# Minibinder changes against a Streptomyces tyrosine phosphatase

The target is the low molecular weight protein-tyrosine-phosphatase of Streptomyces coelicolor.

Target sequence: MTYRVCFVCTGNICRSPMAEAVFRARVEDAGLGHLVEADSAGTGGWHEGEGADPRTEAVLADHGYGLDHAARQFQQSWFSRLDLVVALDAGHLRALRRLAPTERDAAKVRLLRSYDPAVAGGDLDVPDPYYGGRDGFEECLEMVEAASTGLLAAVREQVEGRAA

Starting 72-residue minibinder: QELYYKPVNVPMKKGRTLLAFIYDEENVIVAAVVREADGEYRLYQVGAPPSEPTLLTEEQLLEIARKYGRNF

A model of the two together, with the target as the first chain:
């Protein structure tokens, strides 16, 4: 039985595929690849079937991450099989909690940057990099990397606690 | 419930254009307006099947933009 994490932004071409790629790498580096699965989706479906944004692909490749991606819309029925749904900003969080069929499912939705201890009391959004230049995508990656450290620790605690 | 239409005018792949987002009063995106490669306008609602967007006439698009537009 695996612990399933899904990262969600609006279009599933910029932020959430980036978060997926980074977190998957952290999971593999920790030796947890057989216990933890990661994927991503969008709240909207207008990009469905598209690969990631070329700028997302470029920044990931430049930092040694791999990604094989096709955009997809998050479905209400997925809540039953997911353990954690990671929203990239407050708007995604609210949209996903409204979509959740129960309070138990809504409680599965958490903000990515809530796992970054350095952002205590601050802005927990990962800004949409689409309108920024390459620097916007590099900044997005930095936020994702910083949050993924704390996220990995939280997920490891869950999967290792189950093994006890 | 009060909605806002926010123009974004961003090119998409295959000759499509993301024209606007529609937000609710909590600043959550609830829909997007896309001009397809063939020139038709379509509304994609969050949570609705992406294979079945709503076809909009130009008049309907202008009405949405007028009714829900706000100054920036």
């Amino acid at each position: 039985m695996t612990y399933r994490v899904c990262f969600v932004c609006t279009g599933n071409i910029c932020r959430s595929p980036m978060a997926e790629a980074v977190f998957r790498a952290r999971v593999e580096d920790a030796g947890l690849g057989h216990l933890v699965e990661a994927d991503s989706a969008g709240t909207g479906g207008w990009h469905e079937g598209e690969g990631a944004d070329p700028r997302t692909e470029a920044v990931l490749a430049d930092h040694g991450y791999g990604l094989d991606h096709a955009a997809r819309q998050f479905q209400q029925s997925w809540f039953s099989r997911l353990d954690l749904v990671v929203a990239l900003d407050a708007g995604h969080l609210r949209a996903l909690r409204r979509l959740a069929p129960t309070e138990r499912d809504a409680a599965k939705v958490r903000l990515l940057r809530s796992y970054d201890p350095a952002v205590a009391g601050g802005d927990l959004d990962v800004p949409d990099p689409y309108y920024g230049g390459r620097d916007g995508f590099e900044e997005c990656l930095e936020m994702v990397e910083a949050a993924s450290t704390g996220l990995l620790a939280a997920v490891r605690e869950q999967v290792e606690g189950r093994a006890a | 419930q009060e909605l806002y239409y926010k123009p974004v005018n961003v090119p998409m792949k295959k000759g499509r254009t993301l024209l606007a987002f529609i937000y609710d009063e909590e600043n959550v995106i609830v829909a997007a307006v896309v001009r397809e490669a063939d020139g038709e306008y379509r509304l994609y609602q969050v949570g609705a099947p992406p294979s079945e967007p709503t076809l909009l006439t130009e008049e309907q698009l202008l009405e949405i933009a007028r009714k829900y537009g706000r100054n920036f």

The site on the target consists mostly of loops, including the stretch from T43 to A52, Q73, and the aromatic pair Y130 and Y131. A helix adds R94, A95 and R98. All structures and effects on binding described here are computed, not measured.

## 1. Positions 10, 50 and 62

If the starting binder takes V to A at position 10, P to A at position 50 and L to R at position 62, predicted binding goes up. In a binder loop, A50 gives up target E48 but gains a backbone hydrogen bond to target Q73, perhaps because alanine has the amide hydrogen that proline lacks. Binder A10 keeps target Y130 and loses Y131, while helix position 62 has no lasting contact. All three are carried forward, their separate effects unknown.

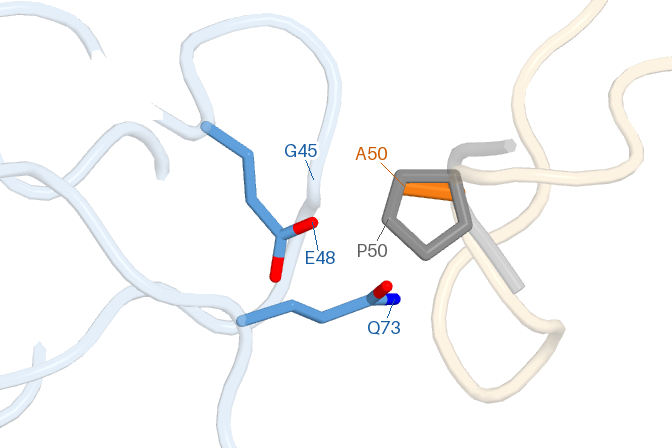
P to A at position 50 beside target G45, E48 and Q73, with the old side chain gray, the new one orange and target residues blue. Dashes in these pictures mark polar contacts in a single prediction; the text follows the consensus of the predictions, so the two can differ.

## 2. Positions 8 and 30

The mutant with V to W at position 8 and V to Q at position 30 is predicted to bind worse than the current lead. Binder position 8 still rests on target Y131, and position 30 still grazes target R98. Elsewhere, a hydrogen bond to target Y130 and a salt bridge to R98 disappear, which may outweigh the new contacts.

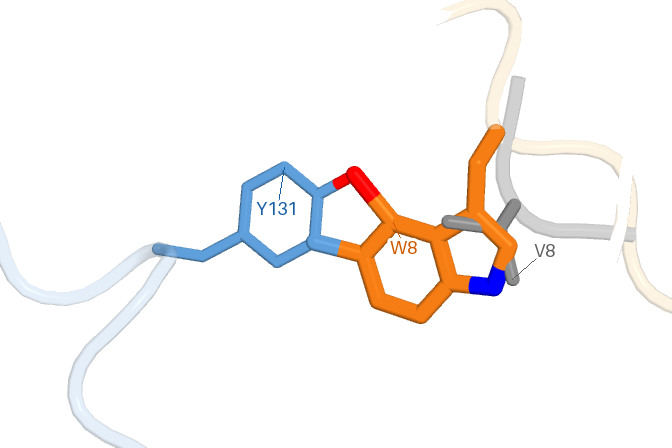
V to W at position 8, with target Y131.

## 3. Positions 13, 32 and 48

As a result of K to F at position 13, A to W at position 32 and A to L at position 48, much predicted affinity is lost. The binder can no longer be placed reliably. Its small A32 normally sits against target W46, so crowding by tryptophan is one plausible cause.

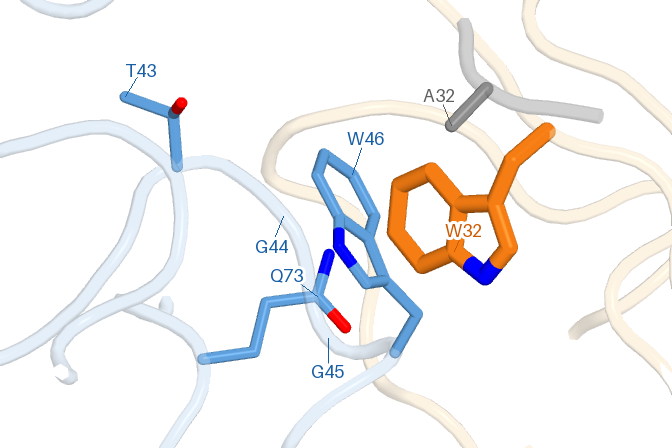
A to W at position 32, with target T43 to W46 and Q73.

## 4. Positions 45 and 48

With Q to R at position 45 and A to I at position 48, the modelled complex is tighter than the current lead's. Binder position 45 still only brushes target Q73, and loop position 48 keeps its backbone hydrogen bond to that residue, so the contacts do not explain the gain. Both changes are kept.

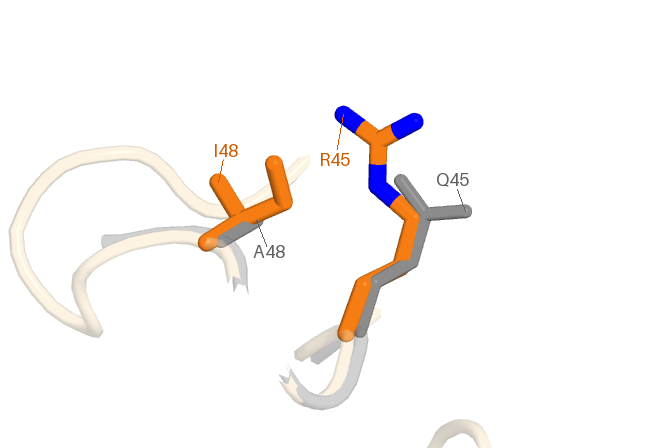
Q to R at position 45 and A to I at position 48.

## 5. Position 13

After K to A at position 13, the binder is expected to roughly match the current lead in affinity. Alanine lies against target E50 as lysine did, suggesting that this lead can spare the positive charge.

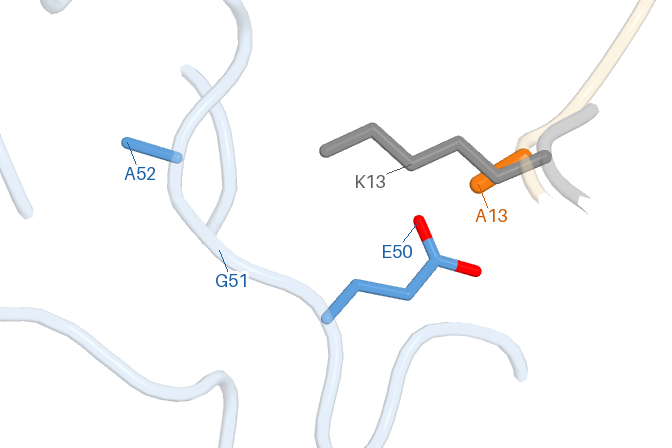
K to A at position 13, with target E50, G51 and A52.

## 6. Positions 13 and 27

With the current lead as the baseline, K to A at position 13 plus N to D at position 27 keeps predicted affinity about level. Binder A13 still meets target E50, and loop position 27 has no stable contact. Gains at target T43, W46 and Y131 may offset losses at H47, R94 and R98.

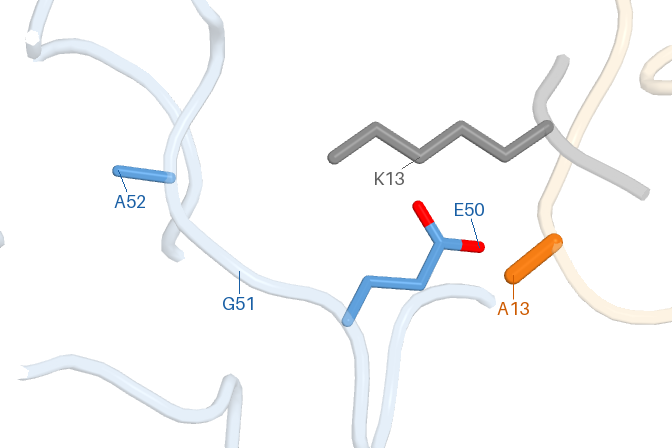
K to A at position 13, near target E50 to A52.

## 7. Positions 13, 14 and 33

If K to A at position 13, K to G at position 14 and V to I at position 33 are applied, computed binding stays about flat. Contact with target E50 persists, and binder positions 14 and 33 do not engage the target before or after. The lead is unchanged.

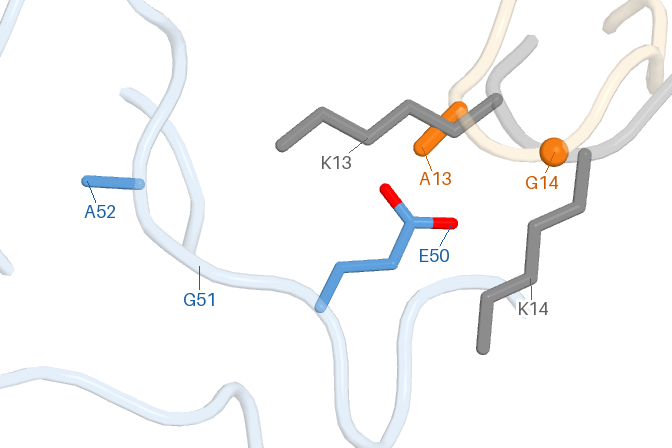
K to A at position 13 and K to G at position 14, with target E50 to A52.

## 8. Positions 12 and 21

The mutant with M to F at position 12 and F to W at position 21 is predicted to bind far worse. Both strand residues still touch target W46, but binder K13 loses target E50. The larger rings may fit poorly around W46, though the contacts hardly explain so large a drop.

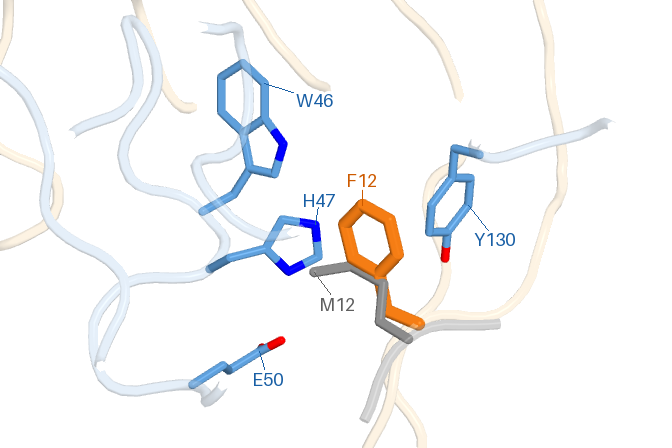
M to F at position 12, with target W46, H47, E50 and Y130.

## 9. Position 18

As a result of L to W at position 18, predicted affinity falls sharply. The leucine, on the binder's third strand, only skims target Y131, whereas tryptophan reaches target H47 and Y130. However, binder F21 leaves target W46, and bonds to target R94 and R98 break. The added bulk seems to shift the binder off more useful contacts.

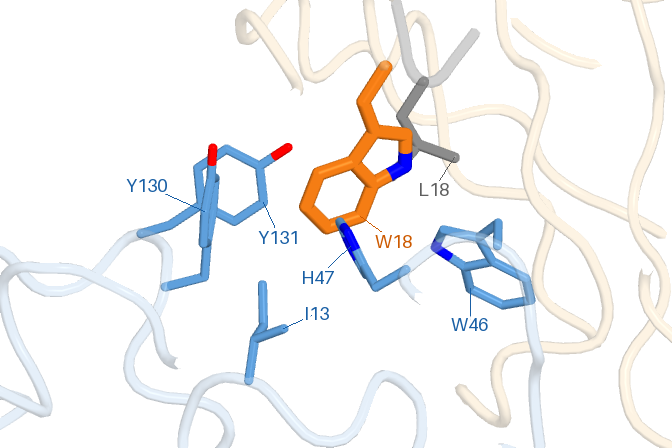
L to W at position 18, with target W46, H47, Y130 and Y131.

## 10. Positions 23 and 27

With Y to K at position 23 and N to D at position 27, the modelled complex holds more tightly than the current lead's. Neither residue contacts the target steadily, but nearby binder E26 now settles against target R94, so the benefit may be indirect. Both changes join the lead.

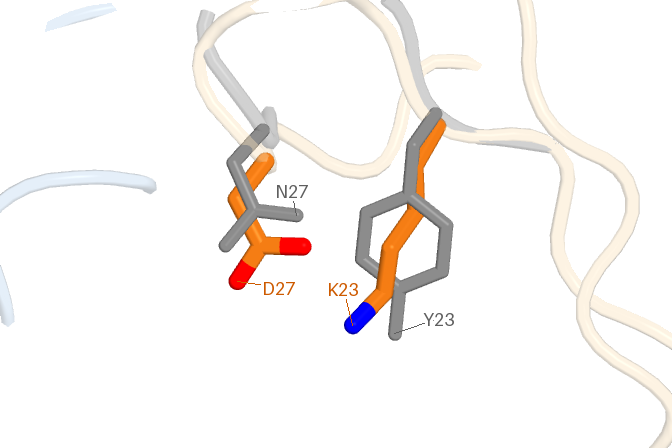
Y to K at position 23 and N to D at position 27.

## 11. Positions 12, 26 and 48

After M to L at position 12, E to D at position 26 and I to A at position 48, the binder shows a large predicted loss in affinity. Binder L12 scarcely reaches target W46 and H47, and the shorter D26 loses the salt bridges to target R94 and R98. Binder A48 keeps its backbone bond. Any of the three may contribute.

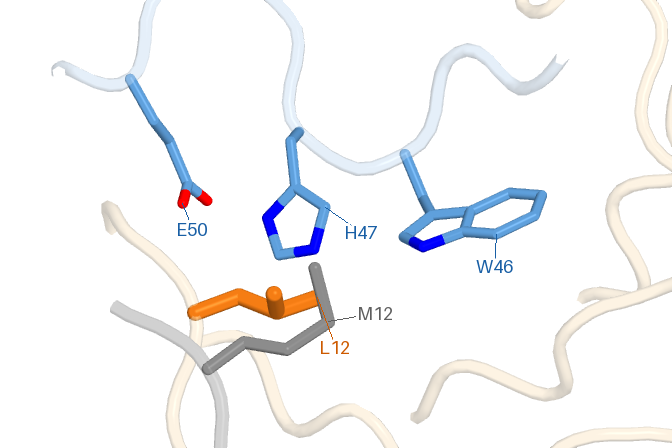
M to L at position 12, with target W46, H47 and E50.

## 12. Positions 13 and 50

Relative to the current lead, K to P at position 13 with A to P at position 50 lowers predicted affinity. Binder P13 stays against target E50 and binder P50 regains target E48, but positions 48 and 50 both lose their backbone bonds to target Q73. Proline's constrained backbone may suit this loop poorly.

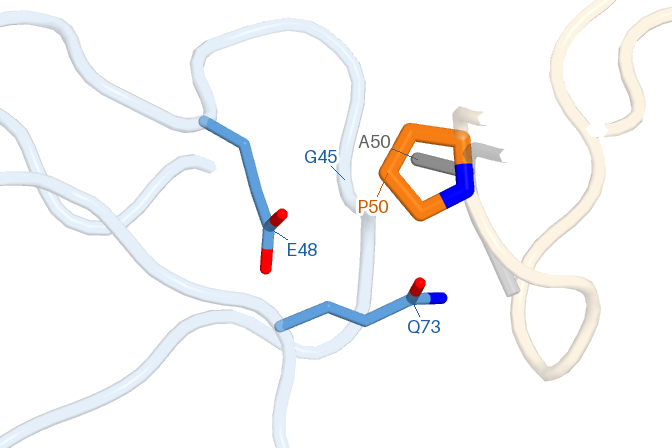
A to P at position 50, with target G45, E48 and Q73.

## 13. Position 13

If K to A at position 13 is applied to the current lead, predicted binding goes down. Alanine now makes only glancing contact with target E50. The same change is neutral in mutant 5, so the value of the long, positive lysine appears to depend on the rest of the binder.

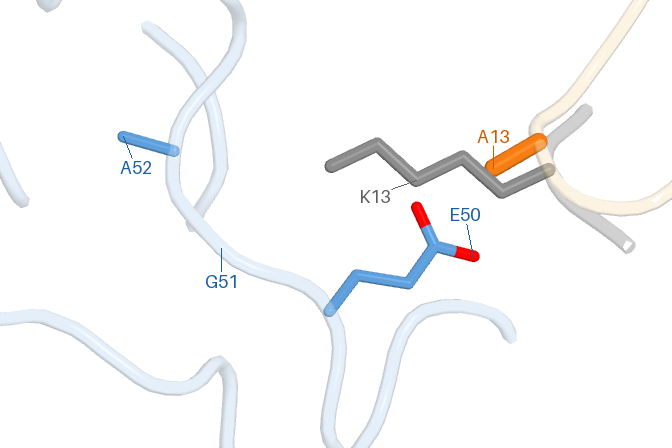
K to A at position 13, beside target E50, G51 and A52.

## 14. Positions 12 and 32

The mutant with M to W at position 12 and A to N at position 32 is expected to bind far worse. No dependable bound arrangement emerges. Both binder positions face target W46 in the lead, where extra bulk or a polar amide may be hard to accommodate.

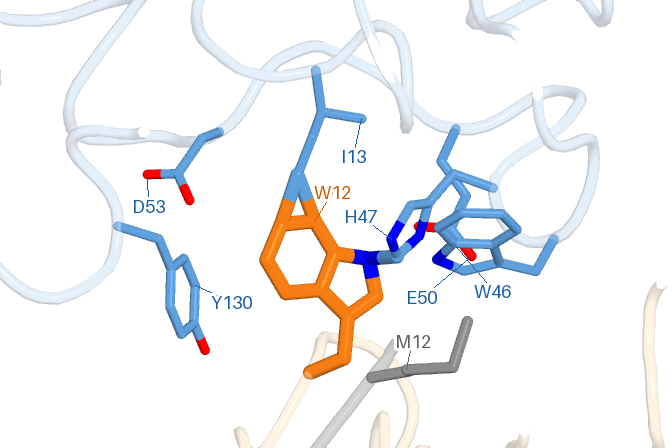
M to W at position 12, with target W46, H47, E50 and Y130.

## 15. Positions 13 and 48

As a result of K to A at position 13 and I to A at position 48, much computed affinity is lost. Both keep their contacts, yet binder D24 and E26 lose bonds to target R98 and R94, respectively. The drop exceeds that of mutant 13, suggesting that isoleucine matters here, perhaps by shaping its loop.

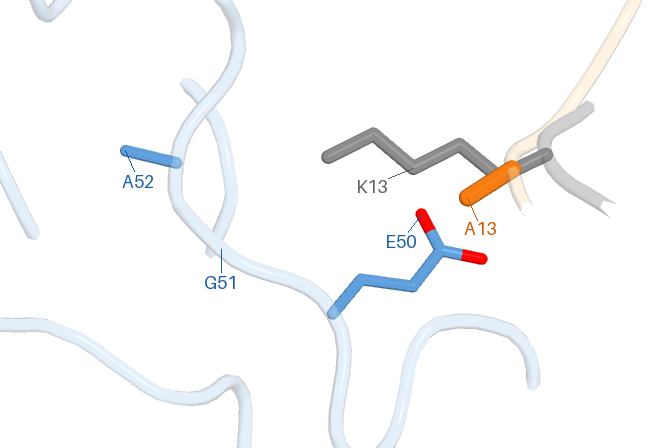
K to A at position 13, with target E50 to A52.

## 16. Positions 12, 21 and 50

With M to L at position 12, F to Y at position 21 and A to E at position 50, the modelled complex is far weaker than the current lead's. Leucine again loosens contact with target W46 and H47, while binder Y21 keeps W46 and adds target Y131. The new glutamate loses target G45 and Q73, possibly repelled by target E48.

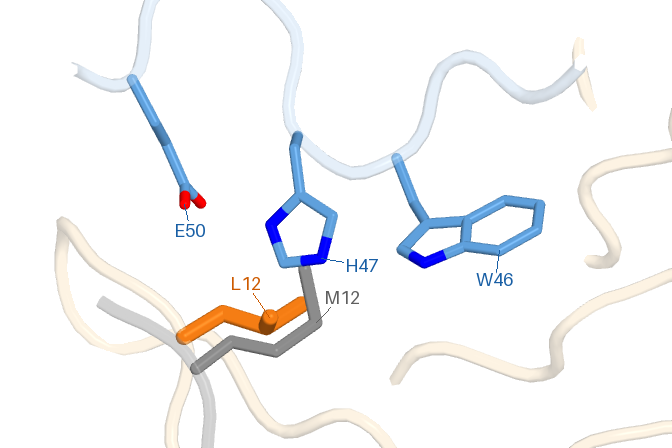
M to L at position 12, beside target W46, H47 and E50.

## 17. Position 54

After T to I at position 54, the binder shows a slight predicted gain in affinity. Neither side chain at this loop position touches the target consistently, so the contacts offer no explanation. The change is kept.

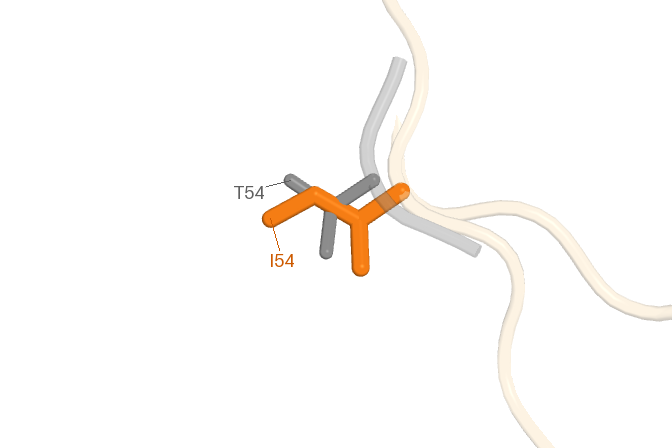
T to I at position 54.

## 18. Positions 12, 28 and 30

Against the current lead, M to T at position 12, V to W at position 28 and V to Y at position 30 greatly lower predicted affinity. The short, polar T12 loses target W46. Binder W28 trades target R94, A95 and R98 for D89 to G91, and binder Y30 has no stable contact. Two patches are disturbed together, so no single change takes the blame.

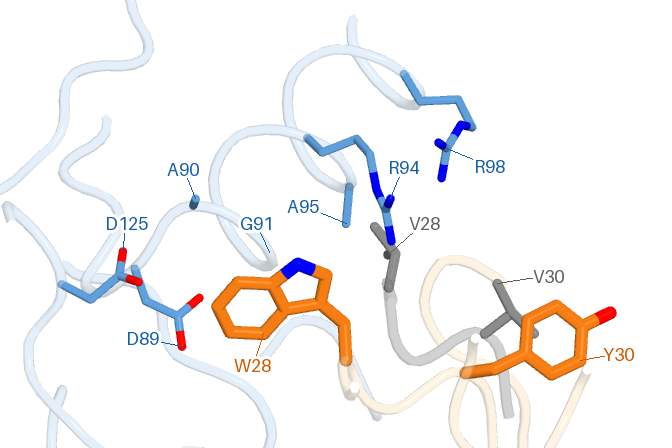
V to W at position 28 and V to Y at position 30, with target D89 to G91, R94, A95 and R98.

## The final design and what the target wants

The best design is mutant 17, which also carries the changes of mutants 1, 4 and 10. It is predicted to bind far better than the start, with a confidently modelled interface.

Final sequence: QELYYKPVNAPMKKGRTLLAFIKDEEDVIVAAVVREADGEYRLYRVGIPASEPILLTEEQLREIARKYGRNF

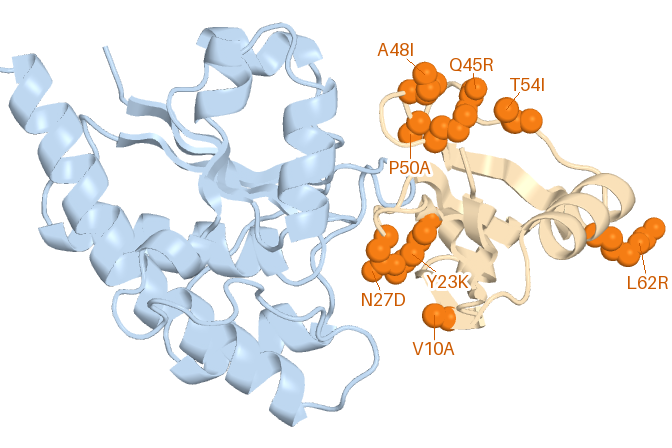
The final complex, with the target pale blue, the binder pale orange and side chains that differ from the start as orange spheres.

The predictions favor a close hydrophobic fit around target W46, built from binder M12, F21, A32, Y44 and V46. Flexible methionine seems to suit position 12: every mutant replacing it fares far worse, although each also carries other changes. Binder V8, A10 and P11 meet target Y130 and Y131 with modest, nonpolar residues.

Around this core, the predictions favor complementary charges: basic K13 and R16 by target E50, and acidic D24 and E26 by target R98, with compact V28 against the same helix. They also favor isoleucine at binder position 48 and alanine at 50, whose backbones bond to target Q73. Binder K23, D27 and I54 are worth keeping despite having no steady contact.

They disfavor tryptophan at binder position 18 and, on the evidence of combined changes, larger aromatics elsewhere in the interface, a shorter acid at 26, and proline or glutamate at 50.